# Side-chain swaps in a minibinder against an ester cyclase

The target was an ester cyclase from Actinomycetes.

Target sequence: MTGVHDDLQVFGATDDERRIVETLYRAIGGELDLLDEVLAPDWEDIPSVPGQPSGPEGLKPHIEDFHACFADARVVLHDVVAASGRVAVRGELTGTHRGEFLGVSPTGRPSSIRIHEFHQIENGRIVRSWHLEDLHGWVRLMRA

Starting binder sequence: MTPAEQRLFDKLMARARRAIERMGPPKTPEPRMYFGYAAEDLLDELLEEADPGDRLTEEQSQRFIRAAVAVMLELFRAKLAQ

Computed backbone of the complex, before any changes:
Amino acid sequence: MTGVHDDLQVFGATDDERRIVETLYRAIGGELDLLDEVLAPDWEDIPSVPGQPSGPEGLKPHIEDFHACFADARVVLHDVVAASGRVAVRGELTGTHRGEFLGVSPTGRPSSIRIHEFHQIENGRIVRSWHLEDLHGWVRLMRA
Amino acid sequence: MTPAEQRLFDKLMARARRAIERMGPPKTPEPRMYFGYAAEDLLDELLEEADPGDRLTEEQSQRFIRAAVAVMLELFRAKLAQ
């Protein structure tokens, strides 16, 4: 069930583009070695954490840190929209809030962080991704 | 690397080590997700204290930060295991 949801809407994505993006989100859901299959070696994460290396090895520790804070963490995709090697996704990072995150002590509650991301695909691999997570919304919800 | 750059690097590494050594006993791995930001802040402080001609390129800054984070992760891992 990692990275895919029954309600997923797909517009304009080729079978390969869809597979690449779904594989990325399976990797974010815990299958970290799949990053090596779908991200370019010089993949650019935008924004990145200061000091973050390019490519899959730069992202893997951040996924591990997220999973330390959220039990059963995964990505649920709601939209995949593609044109000319650009793929946009709308989805959410789900999991059970078990570790301190953004200054919020573990609540034990189910949690969701909405995400909007864009990926540039070249030669069957993602070379660049732009990401936004509704972290402010998550903090407000969890402290309510 | 120039001698000025080497001195700045050595200062950064010393501050990064001290930051983890002074940290209270961690119970979870969560603090490591902020080390990149912490290392950047330390480098910014050092650059503000340095002579104006002792600047780093963005690429050099990222290499310095990455090295500091590596040391912070190593020391943090040991501290978390205690």

All structures and binding outcomes here were computed predictions, and none was measured experimentally.

## Trial 1

Pro29Lys, Ile65Leu and Arg66Lys were applied to the starting binder, the first template (the best design so far). Loop residue Pro29 had grazed target Ala68. In helix 3, Ile65 had packed against target Pro50 and Gly51, while Arg66 had hydrogen-bonded to the Gly51 backbone and touched Pro53. With these swaps in place, the binder was predicted to fall far short of the template. It had no reliable pose, and no single swap could be blamed.

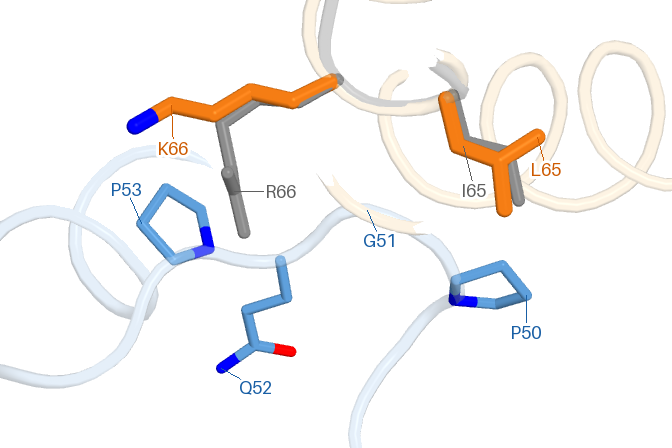
Arg66Lys and Ile65Leu, overlaid on the template's pose near target Pro50, Gly51 and Pro53, with old side chains gray, new ones orange and target residues blue. Here and below, any dashes link polar atoms that lie close in one sampled model; the text follows the consensus of the predictions, so the two can differ.

## Trial 2

Glu30Met replaced a loop residue that had rested against target Cys69 and Glu100. The computed result was tighter binding, and the variant became the template. Met30 made no lasting target contact, but binder Pro31 gained packing against target Asp65, and Met33 against Val49. Binder Arg32 traded packing on Asp65 for His62 while keeping its Asp65 salt bridge. Removing a negative charge beside Glu100 may have let the segment settle better.

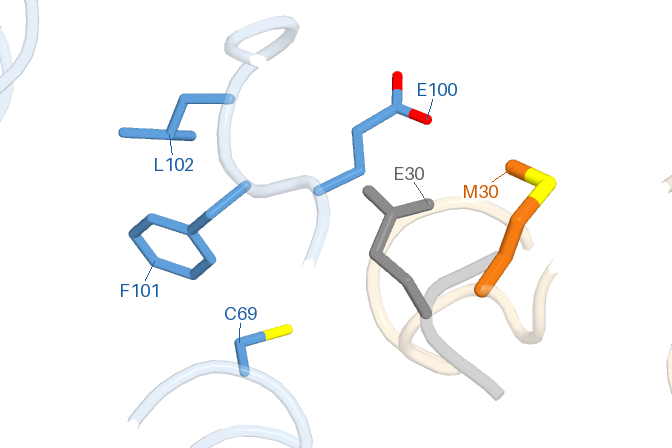
Glu30Met beside target Cys69, Glu100 and Phe101.

## Trial 3

Arg32Asn, Gly36Asn and Glu40Arg altered helix 2. Arg32 had packed against target Pro61 and His62 and held Asp65 through a salt bridge and a backbone hydrogen bond. Gly36 had brushed target Val49 and Pro50, and Glu40 had leaned on Pro50. The variant looked like a much worse binder than the template in the prediction. Its placement was uncertain. Neutral asparagine could not preserve the salt bridge, a plausible but unisolated cause.

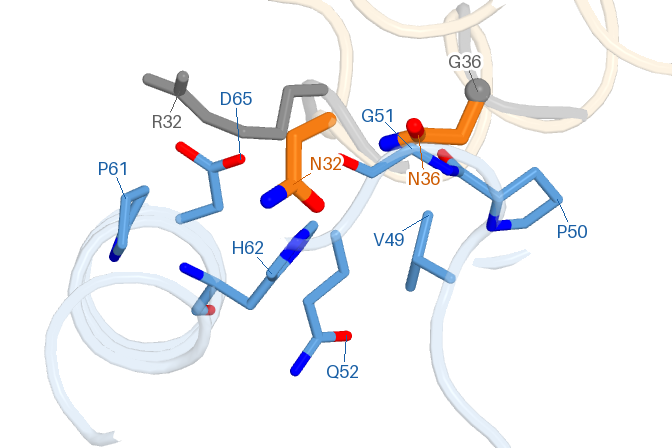
Arg32Asn and Gly36Asn, overlaid on the template's pose near target Val49, Pro50, His62 and Asp65.

## Trial 4

Arg32Thr, Met33His and Gly36Ile were combined. Arg32 had engaged target Pro61, His62 and Asp65, Met33 had lain against Val49 and Phe101, and Gly36 had skimmed Val49 and Pro50. Together, the swaps greatly hindered modelled binding. No dependable pose emerged. The lost charge, a polar ring facing hydrophobic residues and added bulk at position 36 could each have contributed.

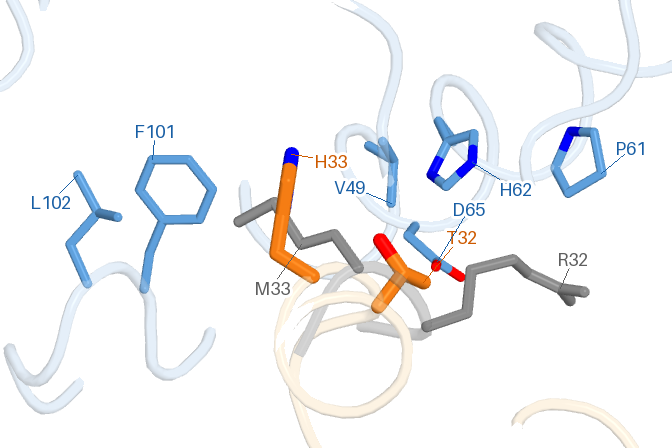
Arg32Thr and Met33His, overlaid on the template's pose near target Val49, Asp65 and Phe101.

## Trial 5

Arg66Lys was tested alone. Arg66 had packed against target Gly51 and Pro53 and hydrogen-bonded to the Gly51 backbone. Predicted affinity declined. Lys66 kept only the Pro53 contact. Positive charge alone therefore seemed insufficient, perhaps because arginine's longer reach and multiple hydrogen-bond donors better suited the target backbone.

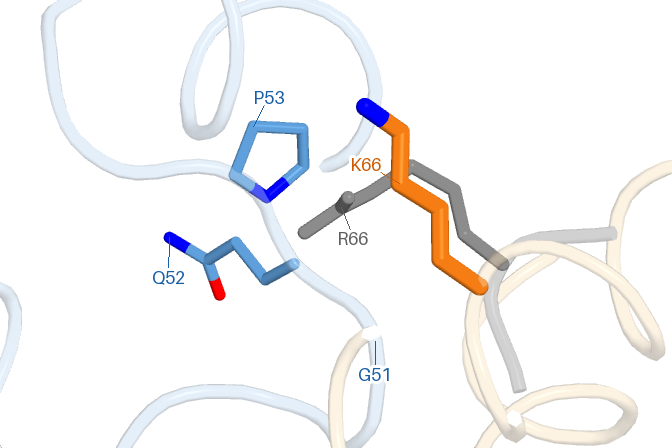
Arg66Lys beside target Gly51, Gln52 and Pro53.

## Trial 6

Ile65Leu changed the helix 3 residue that had sat against target Pro50 and Gly51. Computationally, this binder compared very unfavorably with the template. It could not be placed with confidence. Because the two side chains are similarly hydrophobic, isoleucine's branching near the backbone probably mattered for the fit. This swap might also have been enough to explain trial 1.

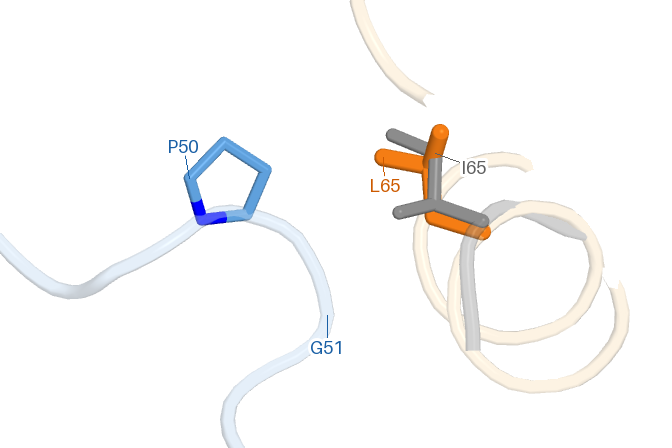
Ile65Leu, overlaid on the template's pose near target Pro50 and Gly51.

## Trial 7

Met33Gln replaced the helix 2 side chain that had contacted target Val49 and Phe101. With it in place, the binder was predicted to underperform the template by a wide margin. Gln33 retained Val49 but lost Phe101, and packing against target Asp65 passed from binder Pro31 to Arg32. A polar amide was likely a poor substitute for methionine's thioether beside an aromatic ring.

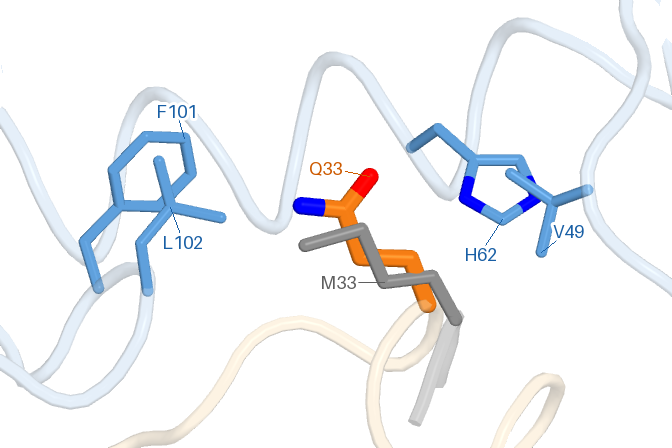
Met33Gln among target Val49, His62, Phe101 and Leu102.

## Trial 8

Tyr37Trp, Glu40Ala and Arg66Trp came together. Tyr37 and Glu40 had both touched target Pro50, while Arg66 had engaged the Gly51 backbone and Pro53. The computation gave far weaker binding. No trustworthy pose was found. Two bulky indoles may have crowded this target loop, although the swaps' effects were not separated.

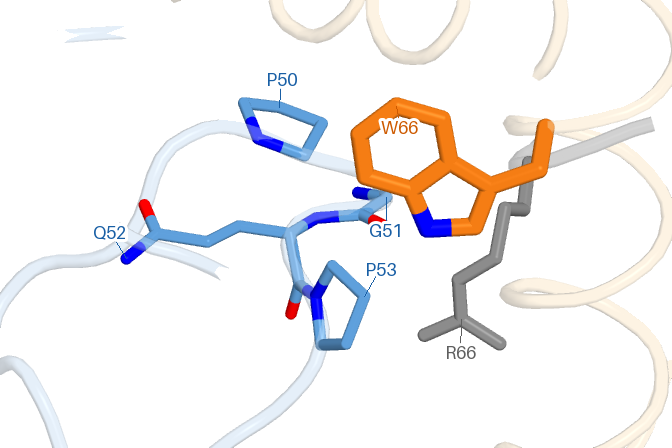
Arg66Trp, overlaid on the template's pose near target Pro50, Gly51 and Pro53.

## Trial 9

Tyr34His, Glu40Arg and Phe76His spanned helices 2 and 3. Tyr34 had hydrogen-bonded to the backbone of target Leu102, Glu40 had touched Pro50, and Phe76 had made no persistent target contact. The modelled variant looked like a better binder, and all three swaps entered the template.

His34 kept the hydrogen bond and also packed against Leu102, as binder Met33 now did. Arg40 still touched Pro50, His76 remained off the interface, and binder Arg66 lost target Pro53. The smaller ring at position 34 may have allowed a closer approach to Leu102, but no swap could be credited individually.

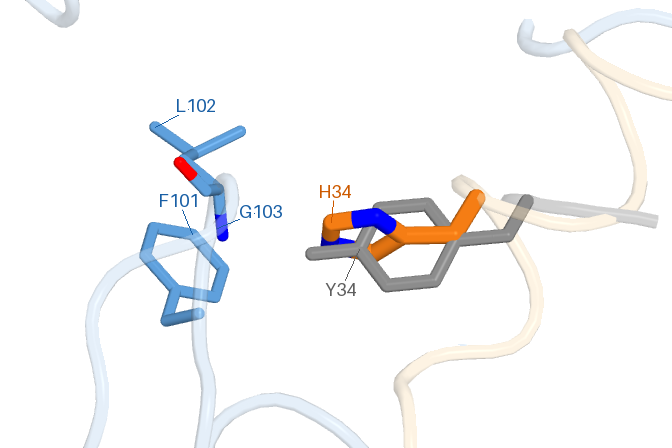
Tyr34His beside target Phe101, Leu102 and Gly103.

## Trial 10

Gly36Ala added a methyl group where helix 2 had only grazed target Val49 and Pro50. The swap was predicted to be essentially binding-neutral and was not retained. Ala36 packed against Pro50, and binder Arg32 regained packing on target Asp65. There seemed to be room for a methyl group, but the extra contacts brought no clear advantage.

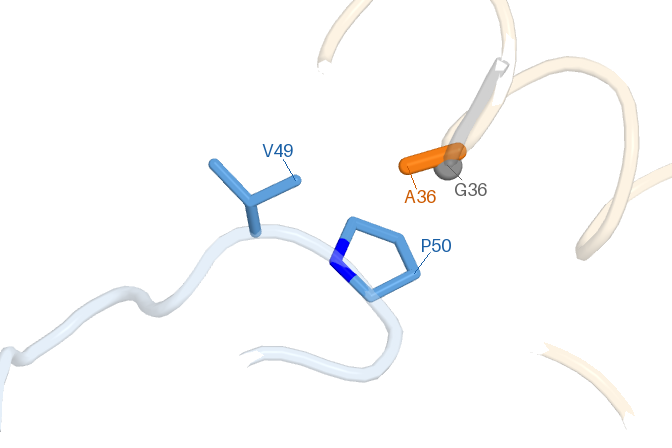
Gly36Ala beside target Val49 and Pro50.

## Trial 11

Met33Leu, Tyr37Phe and Ile65Leu were three conservative swaps. Met33 had touched target Val49, Phe101 and Leu102, Tyr37 had covered Pro50, and Ile65 had met Pro50 and Gly51. Expected affinity fell sharply. The pose was unreliable, as with Ile65Leu alone, so little could be inferred about the other two swaps.

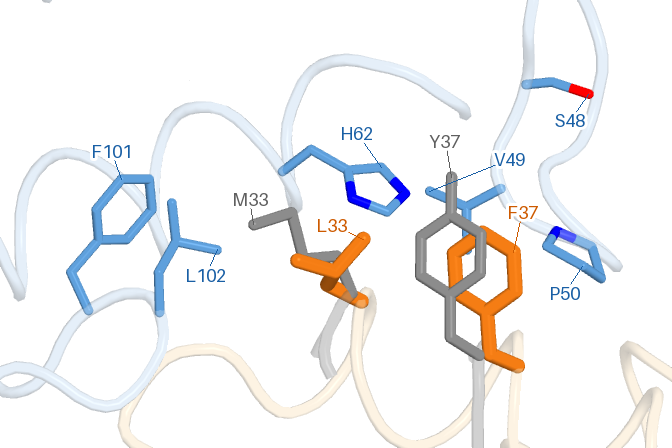
Met33Leu and Tyr37Phe near target Val49, Pro50, Phe101 and Leu102.

## Trial 12

Thr2Ser and Met23Lys accompanied Gly36Ala. Loop residues Thr2 and Met23 had lacked stable target contacts, and Gly36 had brushed target Val49 and Pro50. In the computation, this binder bound less favorably than the template. Ala36 again packed against Pro50, and Ser2 and Lys23 made no steady contact. Binder Pro31 lost target Cys69, and Met33 lost Leu102. Since Gly36Ala alone had been neutral, suspicion fell on the loop swaps.

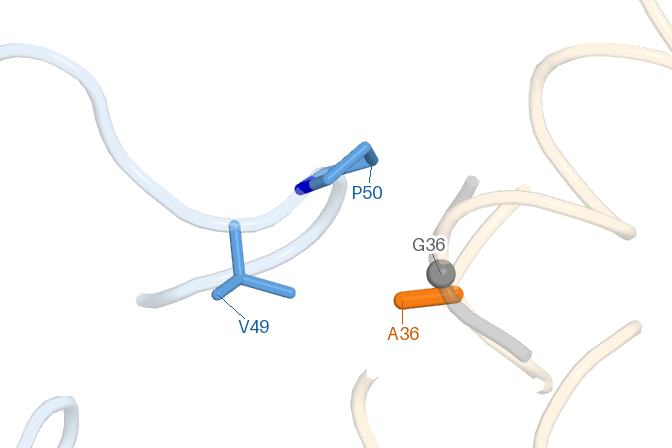
Gly36Ala near target Val49 and Pro50.

## Trial 13

Pro31Ala removed the ring just before helix 2 that had nestled against target Asp65, Cys69 and Phe101. With alanine there, the binder was predicted to trail the template greatly. No well-defined pose resulted. Proline probably supplied both a packing surface and a rigid backbone that positioned binder Arg32 and Met33.

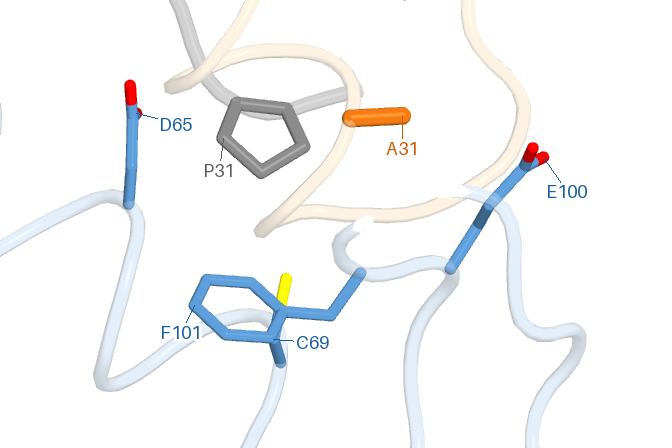
Pro31Ala, overlaid on the template's pose near target Asp65, Cys69 and Phe101.

## Trial 14

His34Val replaced the residue that had packed against target Leu102 and hydrogen-bonded to its backbone. The calculation indicated weaker binding. Val34 formed no lasting contact, and binder Met33 also lost Leu102. Tyrosine and histidine had both made the hydrogen bond, so this position seemed to need a polar group with enough reach, which valine lacked.

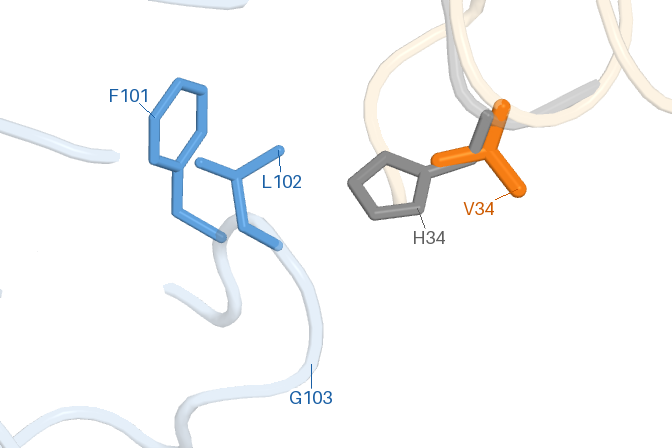
His34Val beside target Phe101, Leu102 and Gly103.

## Trial 15

Asp51Glu lengthened a binder loop residue that had made no steady target contact. The variant looked neither better nor worse in predicted binding, and the template was kept. Glu51 also stayed clear of the target, and conserving the charge away from the interface presumably changed little.

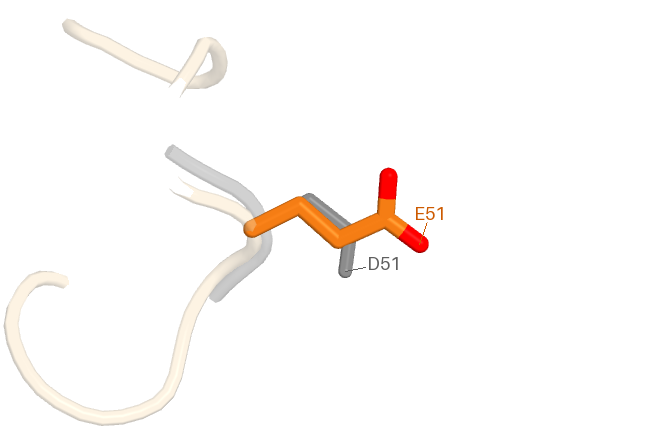
Asp51Glu, with no target residue close enough to be drawn.

## Trial 16

Pro29Ser, Tyr37Arg and Arg66Leu were introduced together. Pro29 had grazed target Glu100, Tyr37 had packed against Pro50, and Arg66 had touched Gly51 and hydrogen-bonded to its backbone. The combination severely hindered predicted binding. The binder's position was unresolved. Leucine could not supply that hydrogen bond, and arginine removed an aromatic face from Pro50, but neither loss was isolated.

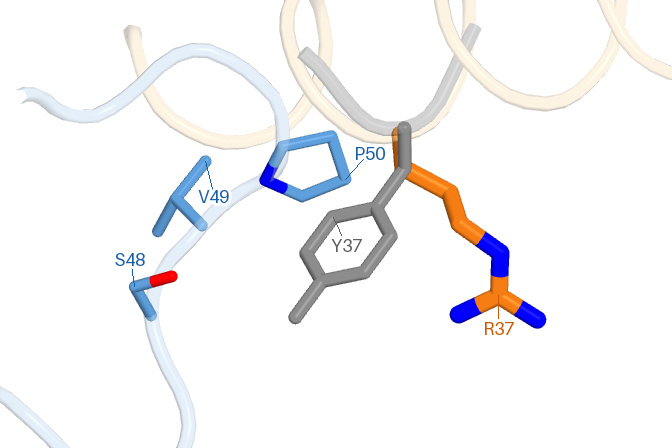
Tyr37Arg, overlaid on the template's pose near target Ser48, Val49 and Pro50.

## Trial 17

Met23Lys was tested alone, at a loop position without sustained target contact. Computed affinity dropped steeply. Lys23 made no steady contact either, yet binder Pro31 lost target Cys69 and Arg32 lost its salt bridge to Asp65. Met23 may have supported the loop leading into helix 2. The contacts did not explain why the decline was milder in trial 12, which included the same swap.

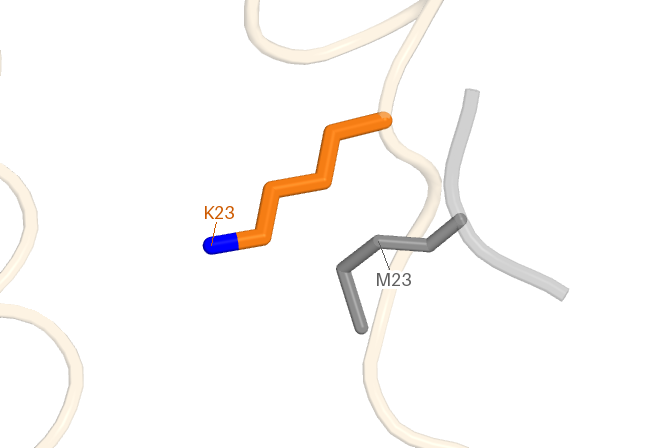
Met23Lys, with the earlier binder overlaid on the variant's pose and no target residue close enough to be drawn.

## Trial 18

Arg18Glu reversed a charge in helix 1, where Arg18 had made no consistent target contact. Computationally, this binder bound comparably to the template, and the swap was not adopted. Glu18 remained off the interface, while binder Arg32 gained packing against target Asp65. The charge at position 18 appeared to matter little.

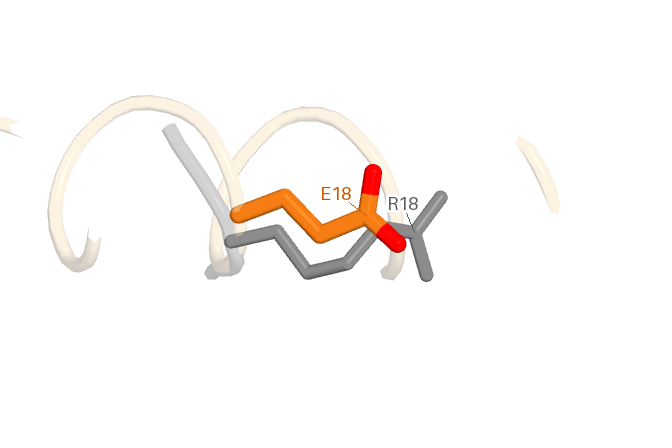
Arg18Glu, with no target residue near enough to be shown.

## Final design and what the predictions favored

The best design came from trial 9 and carried Glu30Met, Tyr34His, Glu40Arg and Phe76His. It was predicted to bind far better than the starting binder, with a confidently modelled interface.

Final binder sequence: MTPAEQRLFDKLMARARRAIERMGPPKTPMPRMHFGYAARDLLDELLEEADPGDRLTEEQSQRFIRAAVAVMLELHRAKLAQ

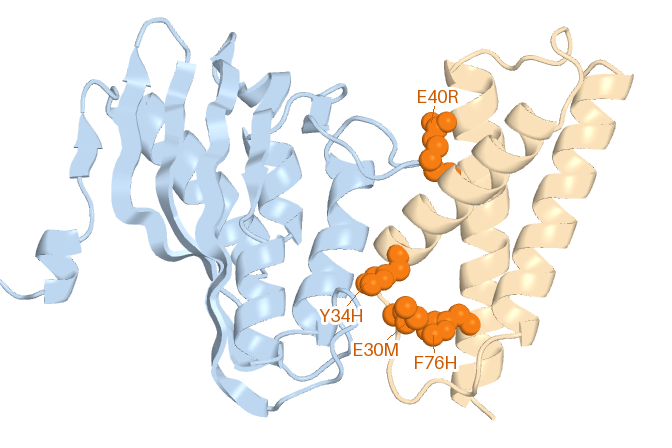
The final complex, with the target pale blue, the binder pale orange and side chains that differ from the start as orange spheres.

Around target Asp65 and Phe101, the predictions favored a rigid proline at binder position 31, followed by an arginine able to form a salt bridge with Asp65. Position 33 suited a hydrophobic methionine spanning target Val49, Phe101 and Leu102, and position 34 a ring able to hydrogen-bond to the Leu102 backbone. Binder Thr28 added a hydrogen bond to the backbone of target Glu100, near which methionine was preferred to glutamate at position 30.

At the target's Pro50–Gly51 loop, the predictions favored isoleucine at binder position 65 for shape and arginine at 66 for backbone hydrogen bonding. Binder Gln62 also bonded to Gly51, and Tyr37 and Arg40 packed against Pro50, although none of these three was varied alone. Position 36 accepted glycine or alanine.

The predictions argued against polar glutamine at binder position 33, valine at 34 and alanine at 31. They also disfavored seemingly mild swaps such as Ile65Leu and Arg66Lys, and a lysine in place of Met23, even though that residue made no steady contact with the target.